Editing a two-helix minibinder against a PEP-CTERM domain protein

The feature that stands out on this target site is a phenylalanine in a loop, an exposed greasy ring that touches both helices of the binder. The target is a PEP-CTERM protein-sorting domain-containing protein from Betaproteobacteria, and the binder is a 64-residue minibinder. All structures and all changes in binding described here were computed by structure prediction, not measured in a lab.

Target sequence: MKKIGSSIAGLALAATAAFAAPVQANLVTNGGFETGDFSGWAQTGESDFNGVQCAGPGASVYAGNCSAYFGPFSSQGGIAQTIGVGSIGKMWSLSFAFMPDGGMPSSFTVSFGGKTLLSITDPVASDYMVYQFSGFTTAENMTLSFDFFDPVGFLSLDEVSVTAVPEPATTALMGAALAGLLVMRRRKAS
Starting binder sequence: VKLLDFDDDDDDDGDDPLARIRRKRRRAMAEMLEKEPDDNPEEKKYLEEMIKLIDEEIKAEKKR

Structure prediction before any mutation:
């Protein structure tokens, strides 16, 4: 009967970093707007009344210290970023937090890779709500766009994230890391 | 159309940074309206309606 997992259990302890399953890196640059501006984003359309506000009393931020606000009035305006997603047919996940203050008329549109994912006319005032979408890549680079219209109020955006969904081989690596952790329990905390 | 004057001395102690941007936007609309009174009646009407709605929002904020 082999003494089997002892050496692997040692590696599993050193791979307590494997304990932290591989985190999907956010492919969006400055998705939380923590730079205090739109660095990493192209501003599209009318931009004079769009910006980033950072924490202080009264700042409306979903996470971190800063969030984006949008109030274009003569035509639509917004931001866009081209995301290097790798190869065609790869799974992606998009999330963002959106908070409308209830101004009318208003509109909010989200597009990725030329496909409209969300379109809301006259969104009702609310606290931040998180939106999530998934799909498959159609090009190596896909443009993520947020388009706004709100002459009376403001529409707020925060925590924009695009990640690649793990492939089966990556899932197997996470399973092996978990197995190593279980063997560590047999070594008796020493 | 008579533009609404804001009282600069009535600077409420509000912590809302968007209130200042809203006022700047209202001012930009008023300036555009002055530049287009006879040239585009649809745009003029749109700007007048938007300014009215913004003024209602500003008034509602001050009641807080």
């Amino acid at each position: 009967m082999k003494k089997i997992g002892s050496s692997i259990a040692g590696l599993a302890l050193a791979a307590t970093a494997a304990f932290a399953a591989p985190v999907q890196a956010n492919l969006v640059t400055n998705g939380g707007f923590e730079t205090g501006d739109f660095s990493g984003w192209a501003q599209t359309g009318e931009s004079d009344f769009n910006g980033v506000q950072c924490a202080g009393p009264g700042a409306s931020v979903y996470a971190g210290n800063c969030s984006a606000y949008f109030g274009p009035f003569s035509s639509q305006g917004g931001i866009a970023q081209t995301i290097g997603v790798g190869s065609i047919g790869k799974m992606w996940s998009l999330s963002f937090a959106f908070m409308p203050d209830g101004g009318m008329p208003s509109s909010f549109t989200v597009s990725f890779g030329g496909k409209t994912l969300l379109s809301i006319t006259d969104p009702v005032a609310s606290d931040y709500m998180v939106y999530q979408f998934s799909g498959f890549t159609t090009a190596e680079n896909m443009t993520l766009s947020f388009d706004f219209f709100d002459p009376v109020g403001f529409l707020s955006l925060d925590e924009v994230s695009v990640t690649a969904v793990p492939e089966p081989a990556t899932t197997a690596l996470m399973g092996a890391a978990l197995a190593g952790l279980l063997v560590m329990r047999r070594r008796k905390a020493s | 159309v008579k533009l609404l004057d804001f009282d600069d001395d009535d600077d409420d102690d509000g912590d809302d940074p968007l209130a200042r941007i809203r006022r700047k936007r209202r001012r930009a609309m008023a300036e555009m309206l002055e530049k287009e009174p006879d040239d585009n009646p649809e745009e003029k009407k749109y700007l007048e309606e938007m300014i009215k709605l913004i003024d209602e929002e500003i008034k509602a904020e001050k009641k807080r």

That phenylalanine is the target's Phe73. In the starting model, the binder's Arg25, Ala28, Met29 and Met32 on helix 1 and Leu47 on helix 2 lay against it, and Tyr46 hydrogen-bonded to its backbone. Around it were more target aromatics (Phe49, Tyr69, Phe154), a loop running from Asp150 to Gly153 with exposed backbone, and an acidic residue, Asp101, which paired with the binder's Arg22. Each step below was compared with the current lead, at first the starting design.

Step 1 paired two helix 2 replacements, L47G and I54F. With both made, the binder was predicted to bind the target worse, so the starting design stayed in the lead. Leu47 had packed on the target's Phe73, and Gly47 made no steady contact, as expected of a residue with no side chain. Phe54 touched Pro151 as well as Val152, which Ile54 had already covered, but Arg25 lost some of its contacts with Pro151 and Val152. The two effects can't be separated.

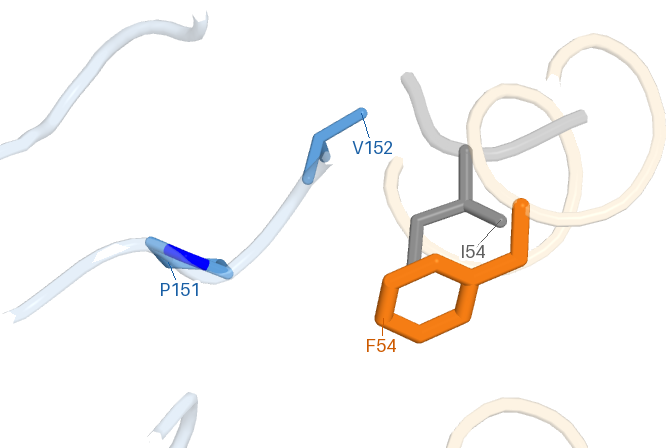
Close-up of I54F, with the old side chain gray, the new one orange, and the target's Pro151 and Val152 blue. Only one of the repeated predictions is pictured each time, with dashes for its possible hydrogen bonds; some don't hold up in repeat predictions, and the text doesn't count them.

Step 2 combined D15T, in the loop before helix 1, with L47P on helix 2. The binder bearing D15T and L47P was predicted to underperform the current lead, which didn't change. Asp15 had rested on the target's Pro57; Thr15 made only marginal contact with Pro57 and Gly58. Pro47 lost the contact with Phe73. Proline tends to disrupt helices, which may have contributed, though the pair doesn't show which replacement mattered more.

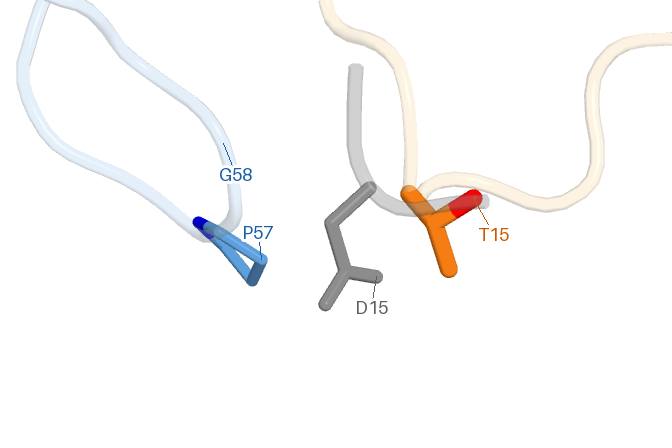
Close-up of D15T, with the target's Pro57 and Gly58.

Step 3 made three helix 1 replacements at once: L18V, R25N and M29R. For this variant, the interface was predicted to bind far worse, and the lead was kept. Leu18 had packed on the target's Gln53, Tyr69 and Phe154, and Met29 on Phe73 and Pro151. Arg25 had reached furthest, packing on several residues and hydrogen-bonding to the backbone of Gly71 and of Asp150 through Gly153. The model gave no dependable placement for the variant, so its new contacts can't be read. Asparagine is shorter than arginine and uncharged, a plausible part of the loss.

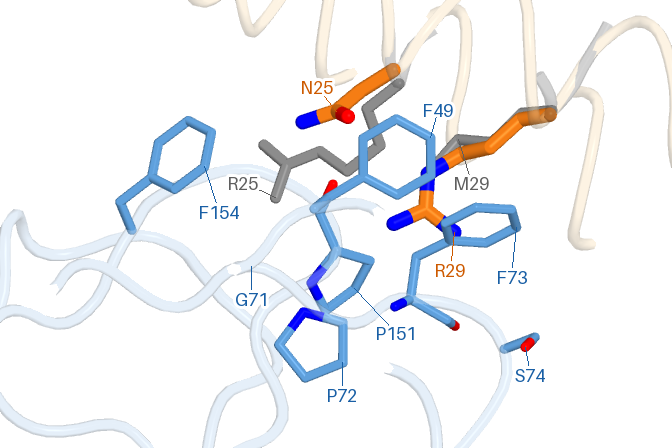
Close-up of R25N and M29R laid onto the earlier design's pose, with the target's Phe49, Gly71, Pro72, Phe73, Ser74, Pro151 and Phe154.

Step 4 tried R25G on helix 1 with Y46R on helix 2. With both in place, the binder was predicted to bind the target far worse, and the lead held. Gly25 has no side chain with which to replace arginine's packing and hydrogen bonds, which probably hurt. Tyr46 had hydrogen-bonded to the backbone of the target's Phe73; what Arg46 did instead is unknown, because the binder was not placed reliably.

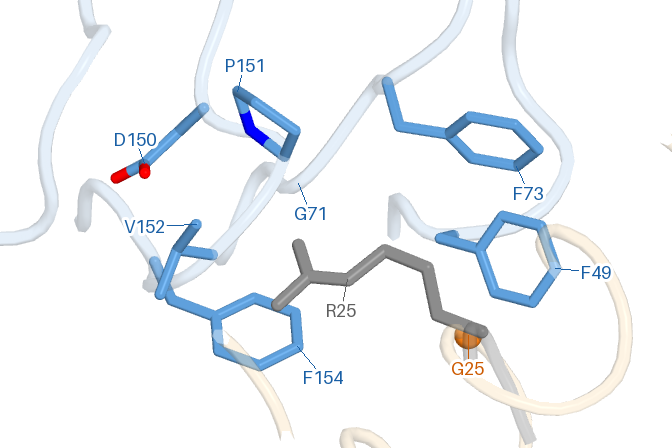
Close-up of R25G laid onto the earlier design's pose, with the target's Phe49, Gly71, Phe73, Asp150, Pro151, Val152 and Phe154.

Step 5 brought together R25N, Y46F and E57Y, the last two on helix 2. The binder bearing all three was predicted to fall far short of the current lead, which remained in place. Phe46 keeps an aromatic ring but lacks the hydroxyl of tyrosine, so it could not repeat a side-chain hydrogen bond to Phe73. Glu57 had made only slight contact with the target's Val152. Again there was no trustworthy pose, and the blame can't be divided among the three.

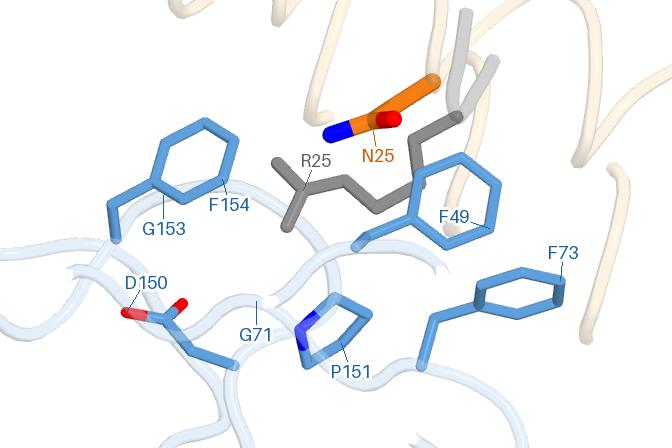
Close-up of R25N laid onto the earlier design's pose, with the target's Phe49, Gly71, Phe73, Asp150, Pro151, Gly153 and Phe154.

Step 6 changed two greasy helix 1 residues, L18A and M29D. For the L18A and M29D variant, the interface was predicted to bind far worse, leaving the lead as it was. Met29 had sat against the target's Phe73 and Pro151, and a charged aspartate is a poor match for such nonpolar surfaces. Ala18 is also much smaller than leucine. The variant's own contacts could not be modelled with confidence.

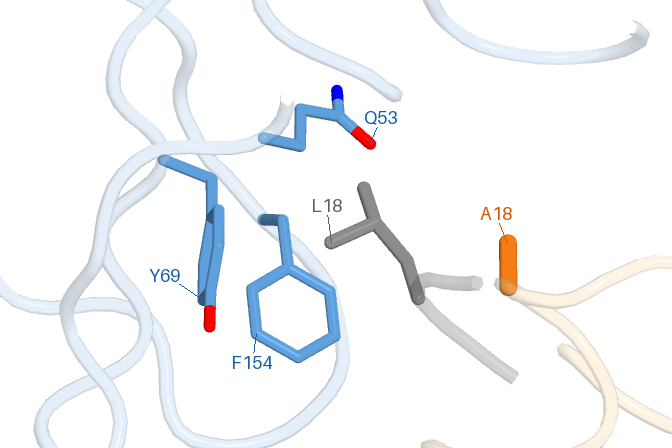
Close-up of L18A laid onto the earlier design's pose, with the target's Gln53, Tyr69 and Phe154.

Step 7 joined R25V on helix 1 to M50R on helix 2. With these two replacements, the binder was predicted to bind the target far worse, so the lead carried on. Valine can pack but cannot make arginine's side-chain hydrogen bonds to the target's backbone. Met50 had packed on Pro105 and Pro151, and Arg50 put a charge there. The pose was too uncertain to show how either new residue sat.

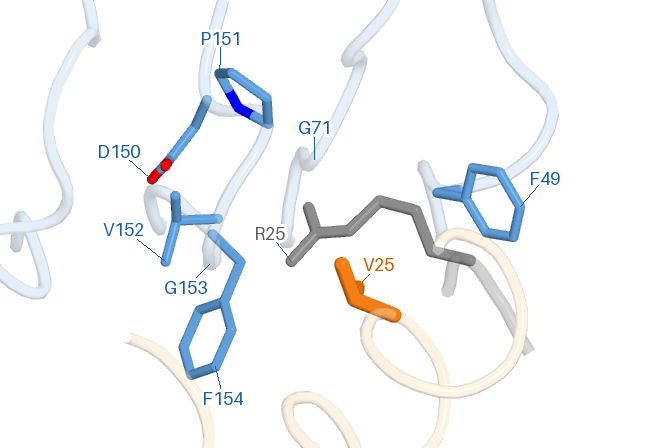
Close-up of R25V, with the target's Phe49, Gly71, Asp150, Pro151, Val152, Gly153 and Phe154.

Step 8 made R25V alone. The binder bearing R25V was predicted to underperform the current lead by a large margin, and the lead stayed. This isolates the position: losing Arg25 was enough for a large predicted loss, with no help from a second replacement. The likely reason is that valine offers no hydrogen bonds to the backbone of Gly71 and Asp150 through Gly153. The new contacts themselves could not be resolved.

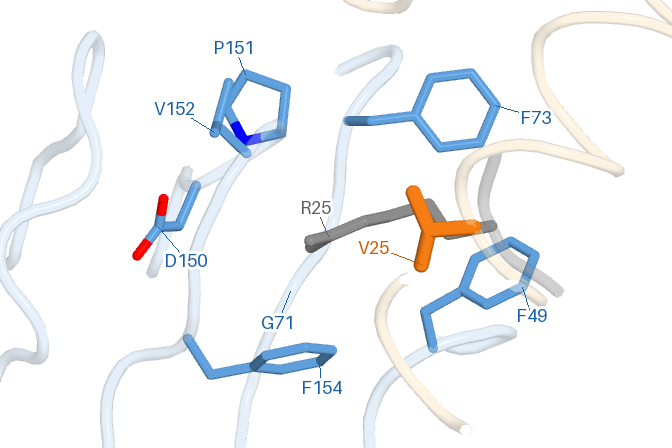
Close-up of R25V laid onto the earlier design's pose, with the target's Phe49, Gly71, Phe73, Asp150, Pro151, Val152 and Phe154.

Step 9 made L18A alone. For the L18A variant, the interface was predicted to bind worse, and the lead was retained. Ala18 still touched the target's Phe154 but lost Gln53 and Tyr69, consistent with its smaller side chain. Arg25 gained packing on Gly71, which evidently didn't compensate. The loss was milder than when L18A came with M29D, which suggests that the aspartate, or the combination, did further harm.

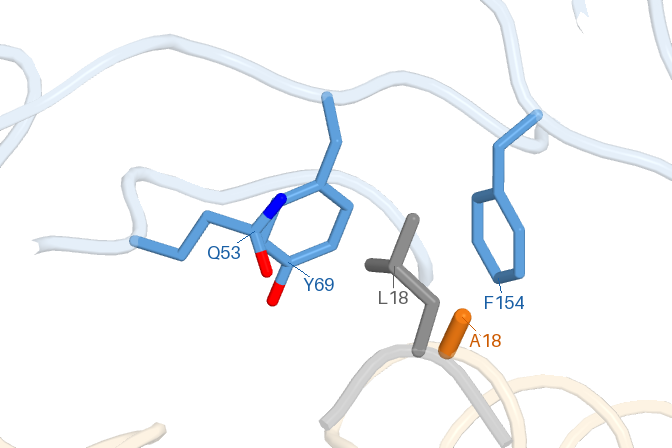
Close-up of L18A, with the target's Gln53, Tyr69 and Phe154.

Step 10 made Y46W alone, on helix 2. With Y46W, the binder was predicted to bind the target better, and this variant became the current lead. Tyr46 had been listed with only a hydrogen bond to the backbone of the target's Phe73. Trp46 gave that up and packed on Phe73, Phe149 and Pro151 instead. The larger aromatic surface probably suits this greasy patch.

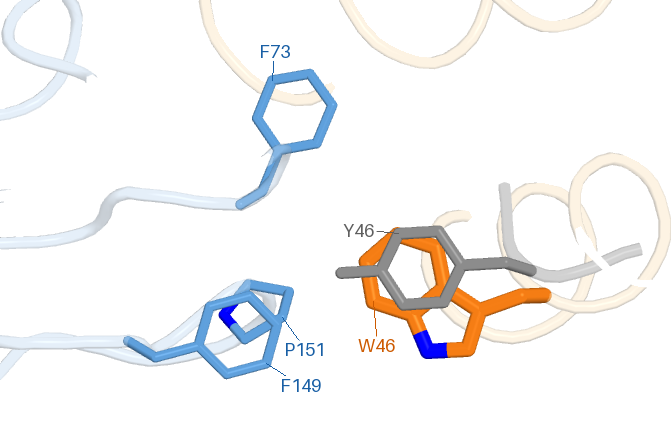
Close-up of Y46W, with the target's Phe73, Phe149 and Pro151.

Step 11 added L18V on helix 1 with K52R and E57R on helix 2. The binder bearing all three was predicted to outperform the current lead and took its place. Val18 kept Tyr69 and Phe154 but gave up Gln53. Residue 52 had no steady target contact before or after. Arg57 formed a salt bridge with the target's Asp101 and packed on Val152, where Glu57 had made no steady contact. Arg22 and Lys24 also gained hydrogen bonds to the backbone of Val152 and Asp48. Swapping a negative charge for a positive one near Asp101 is a likely contributor, but the three were not tested apart.

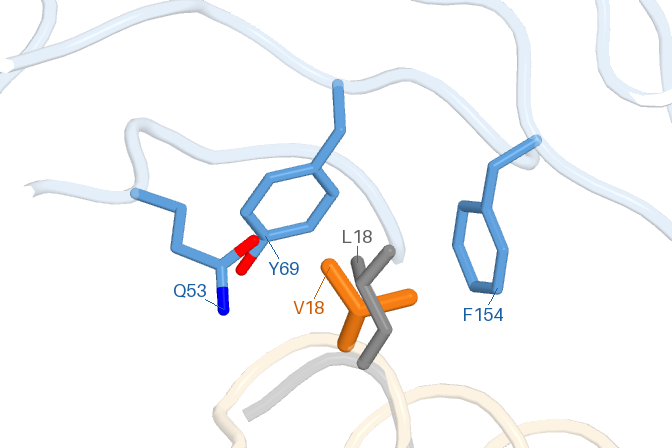
Close-up of L18V, with the target's Gln53, Tyr69 and Phe154.

Step 12 combined R25N with two helix 2 replacements, W46I and I54W. For this variant, the interface was predicted to bind far worse, and the step 11 design stayed in front. Isoleucine lacks the aromatic ring that had packed on the target's Phe73 and Pro151, and asparagine is a poor stand-in for Arg25. Trp54 replaced a residue that had packed on Val152. With no reliable pose, the separate effects remain unknown.

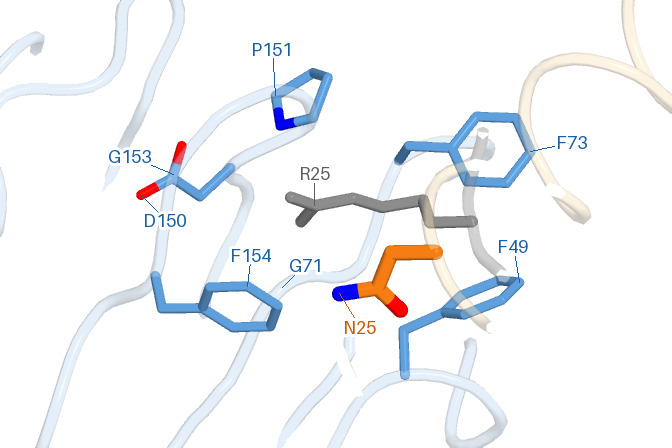
Close-up of R25N laid onto the earlier design's pose, with the target's Phe49, Gly71, Phe73, Asp150, Pro151, Gly153 and Phe154.

Step 13 made D16S alone, in the loop before helix 1. With D16S, the binder was predicted to bind the target about equally well, so the lead, with Asp16, was kept. Asp16 had hydrogen-bonded to the target's Gln53. Ser16 lost that and only grazed Pro57 and Gly58, while Arg22 regained a salt bridge with Asp101. That gain may have offset the loss.

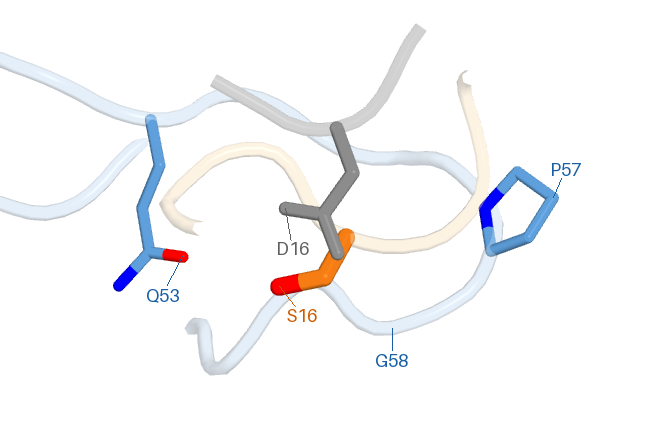
Close-up of D16S, with the target's Gln53, Pro57 and Gly58.

Step 14 paired R25S and M29V, both on helix 1. The binder bearing R25S and M29V was predicted to perform far below the current lead, which was unchanged. Serine is polar but much shorter than arginine and carries no charge, so it probably could not cover the same ground. Val29 is smaller than the methionine that had packed on the target's Phe73 and Pro151. Its contacts, like those of Ser25, could not be placed.

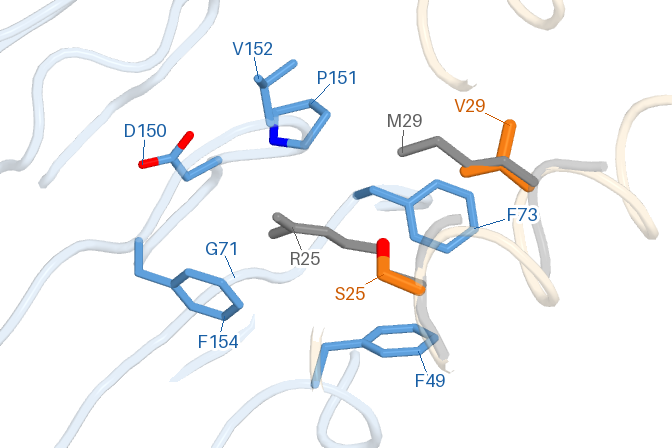
Close-up of R25S and M29V laid onto the earlier design's pose, with the target's Phe49, Gly71, Phe73, Asp150, Pro151, Val152 and Phe154.

Step 15 repeated D16S and added I21M on helix 1. For the D16S and I21M variant, the interface was predicted to bind better, and it became the current lead. Met21 packed on the same target residues as Ile21: Phe49, Tyr69 and Phe154. Ser16 now packed on Gly58, and Pro17 gained contact with Tyr69. Since D16S alone had made little difference, I21M or the pairing probably matters, but the contacts don't clearly explain why.

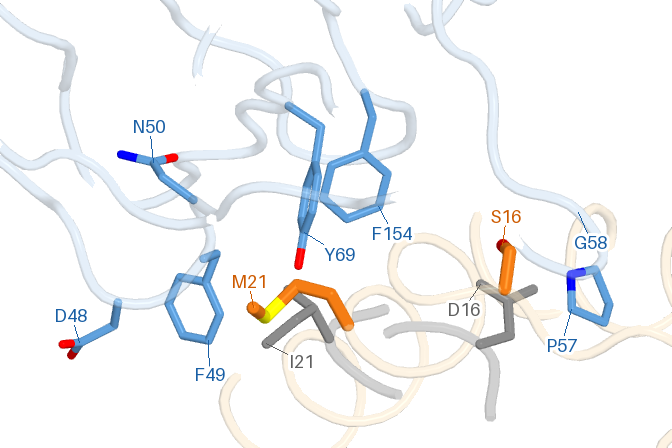
Close-up of I21M and D16S, with the target's Asp48, Phe49, Asn50, Pro57, Gly58, Tyr69 and Phe154.

That was the last step, and its design is the overall best, predicted to bind far better than the starting one. It carries D16S, L18V, I21M, Y46W, K52R and E57R.

Final binder sequence: VKLLDFDDDDDDDGDSPVARMRRKRRRAMAEMLEKEPDDNPEEKKWLEEMIRLIDERIKAEKKR

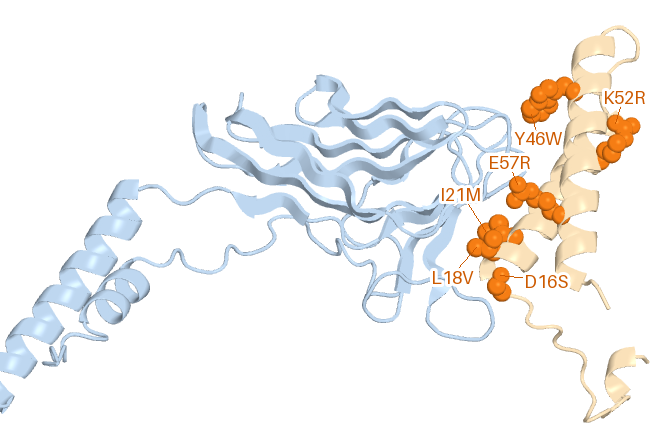
The whole final complex, with the target pale blue, the binder pale orange, and the side chains that differ from the start as orange spheres.

What the predictions favor for this target is a greasy, partly aromatic face with arginines at its polar edges. Position 25 has the clearest case: keep arginine, which packs and also hydrogen-bonds to the exposed backbone. Asparagine, glycine, valine and serine all came with large predicted losses, though only valine was tested alone. Position 46 favors tryptophan over tyrosine against Phe73 and Pro151; phenylalanine, arginine and isoleucine were tried only alongside changes at 25, so they remain unjudged.

Position 18 wants a branched greasy side chain against Tyr69 and Phe154. Alanine alone was worse, while valine was in one improved trio, which doesn't prove it better than leucine. Methionine looks good at 21, with the doubt that it arrived with D16S. At 29, keeping methionine is the cautious choice: arginine, aspartate and valine all appeared in much weaker variants, but never alone. Leucine at 47 was lost in the final design's lineage at no point, and both glycine and proline there dropped its contact with Phe73 in weaker pairs. Arginine at 57 can pair with Asp101, though its own share of the gain is untested. Above all, avoid trading away Arg25, and be wary of shrinking the greasy contacts or placing charge against the nonpolar patch.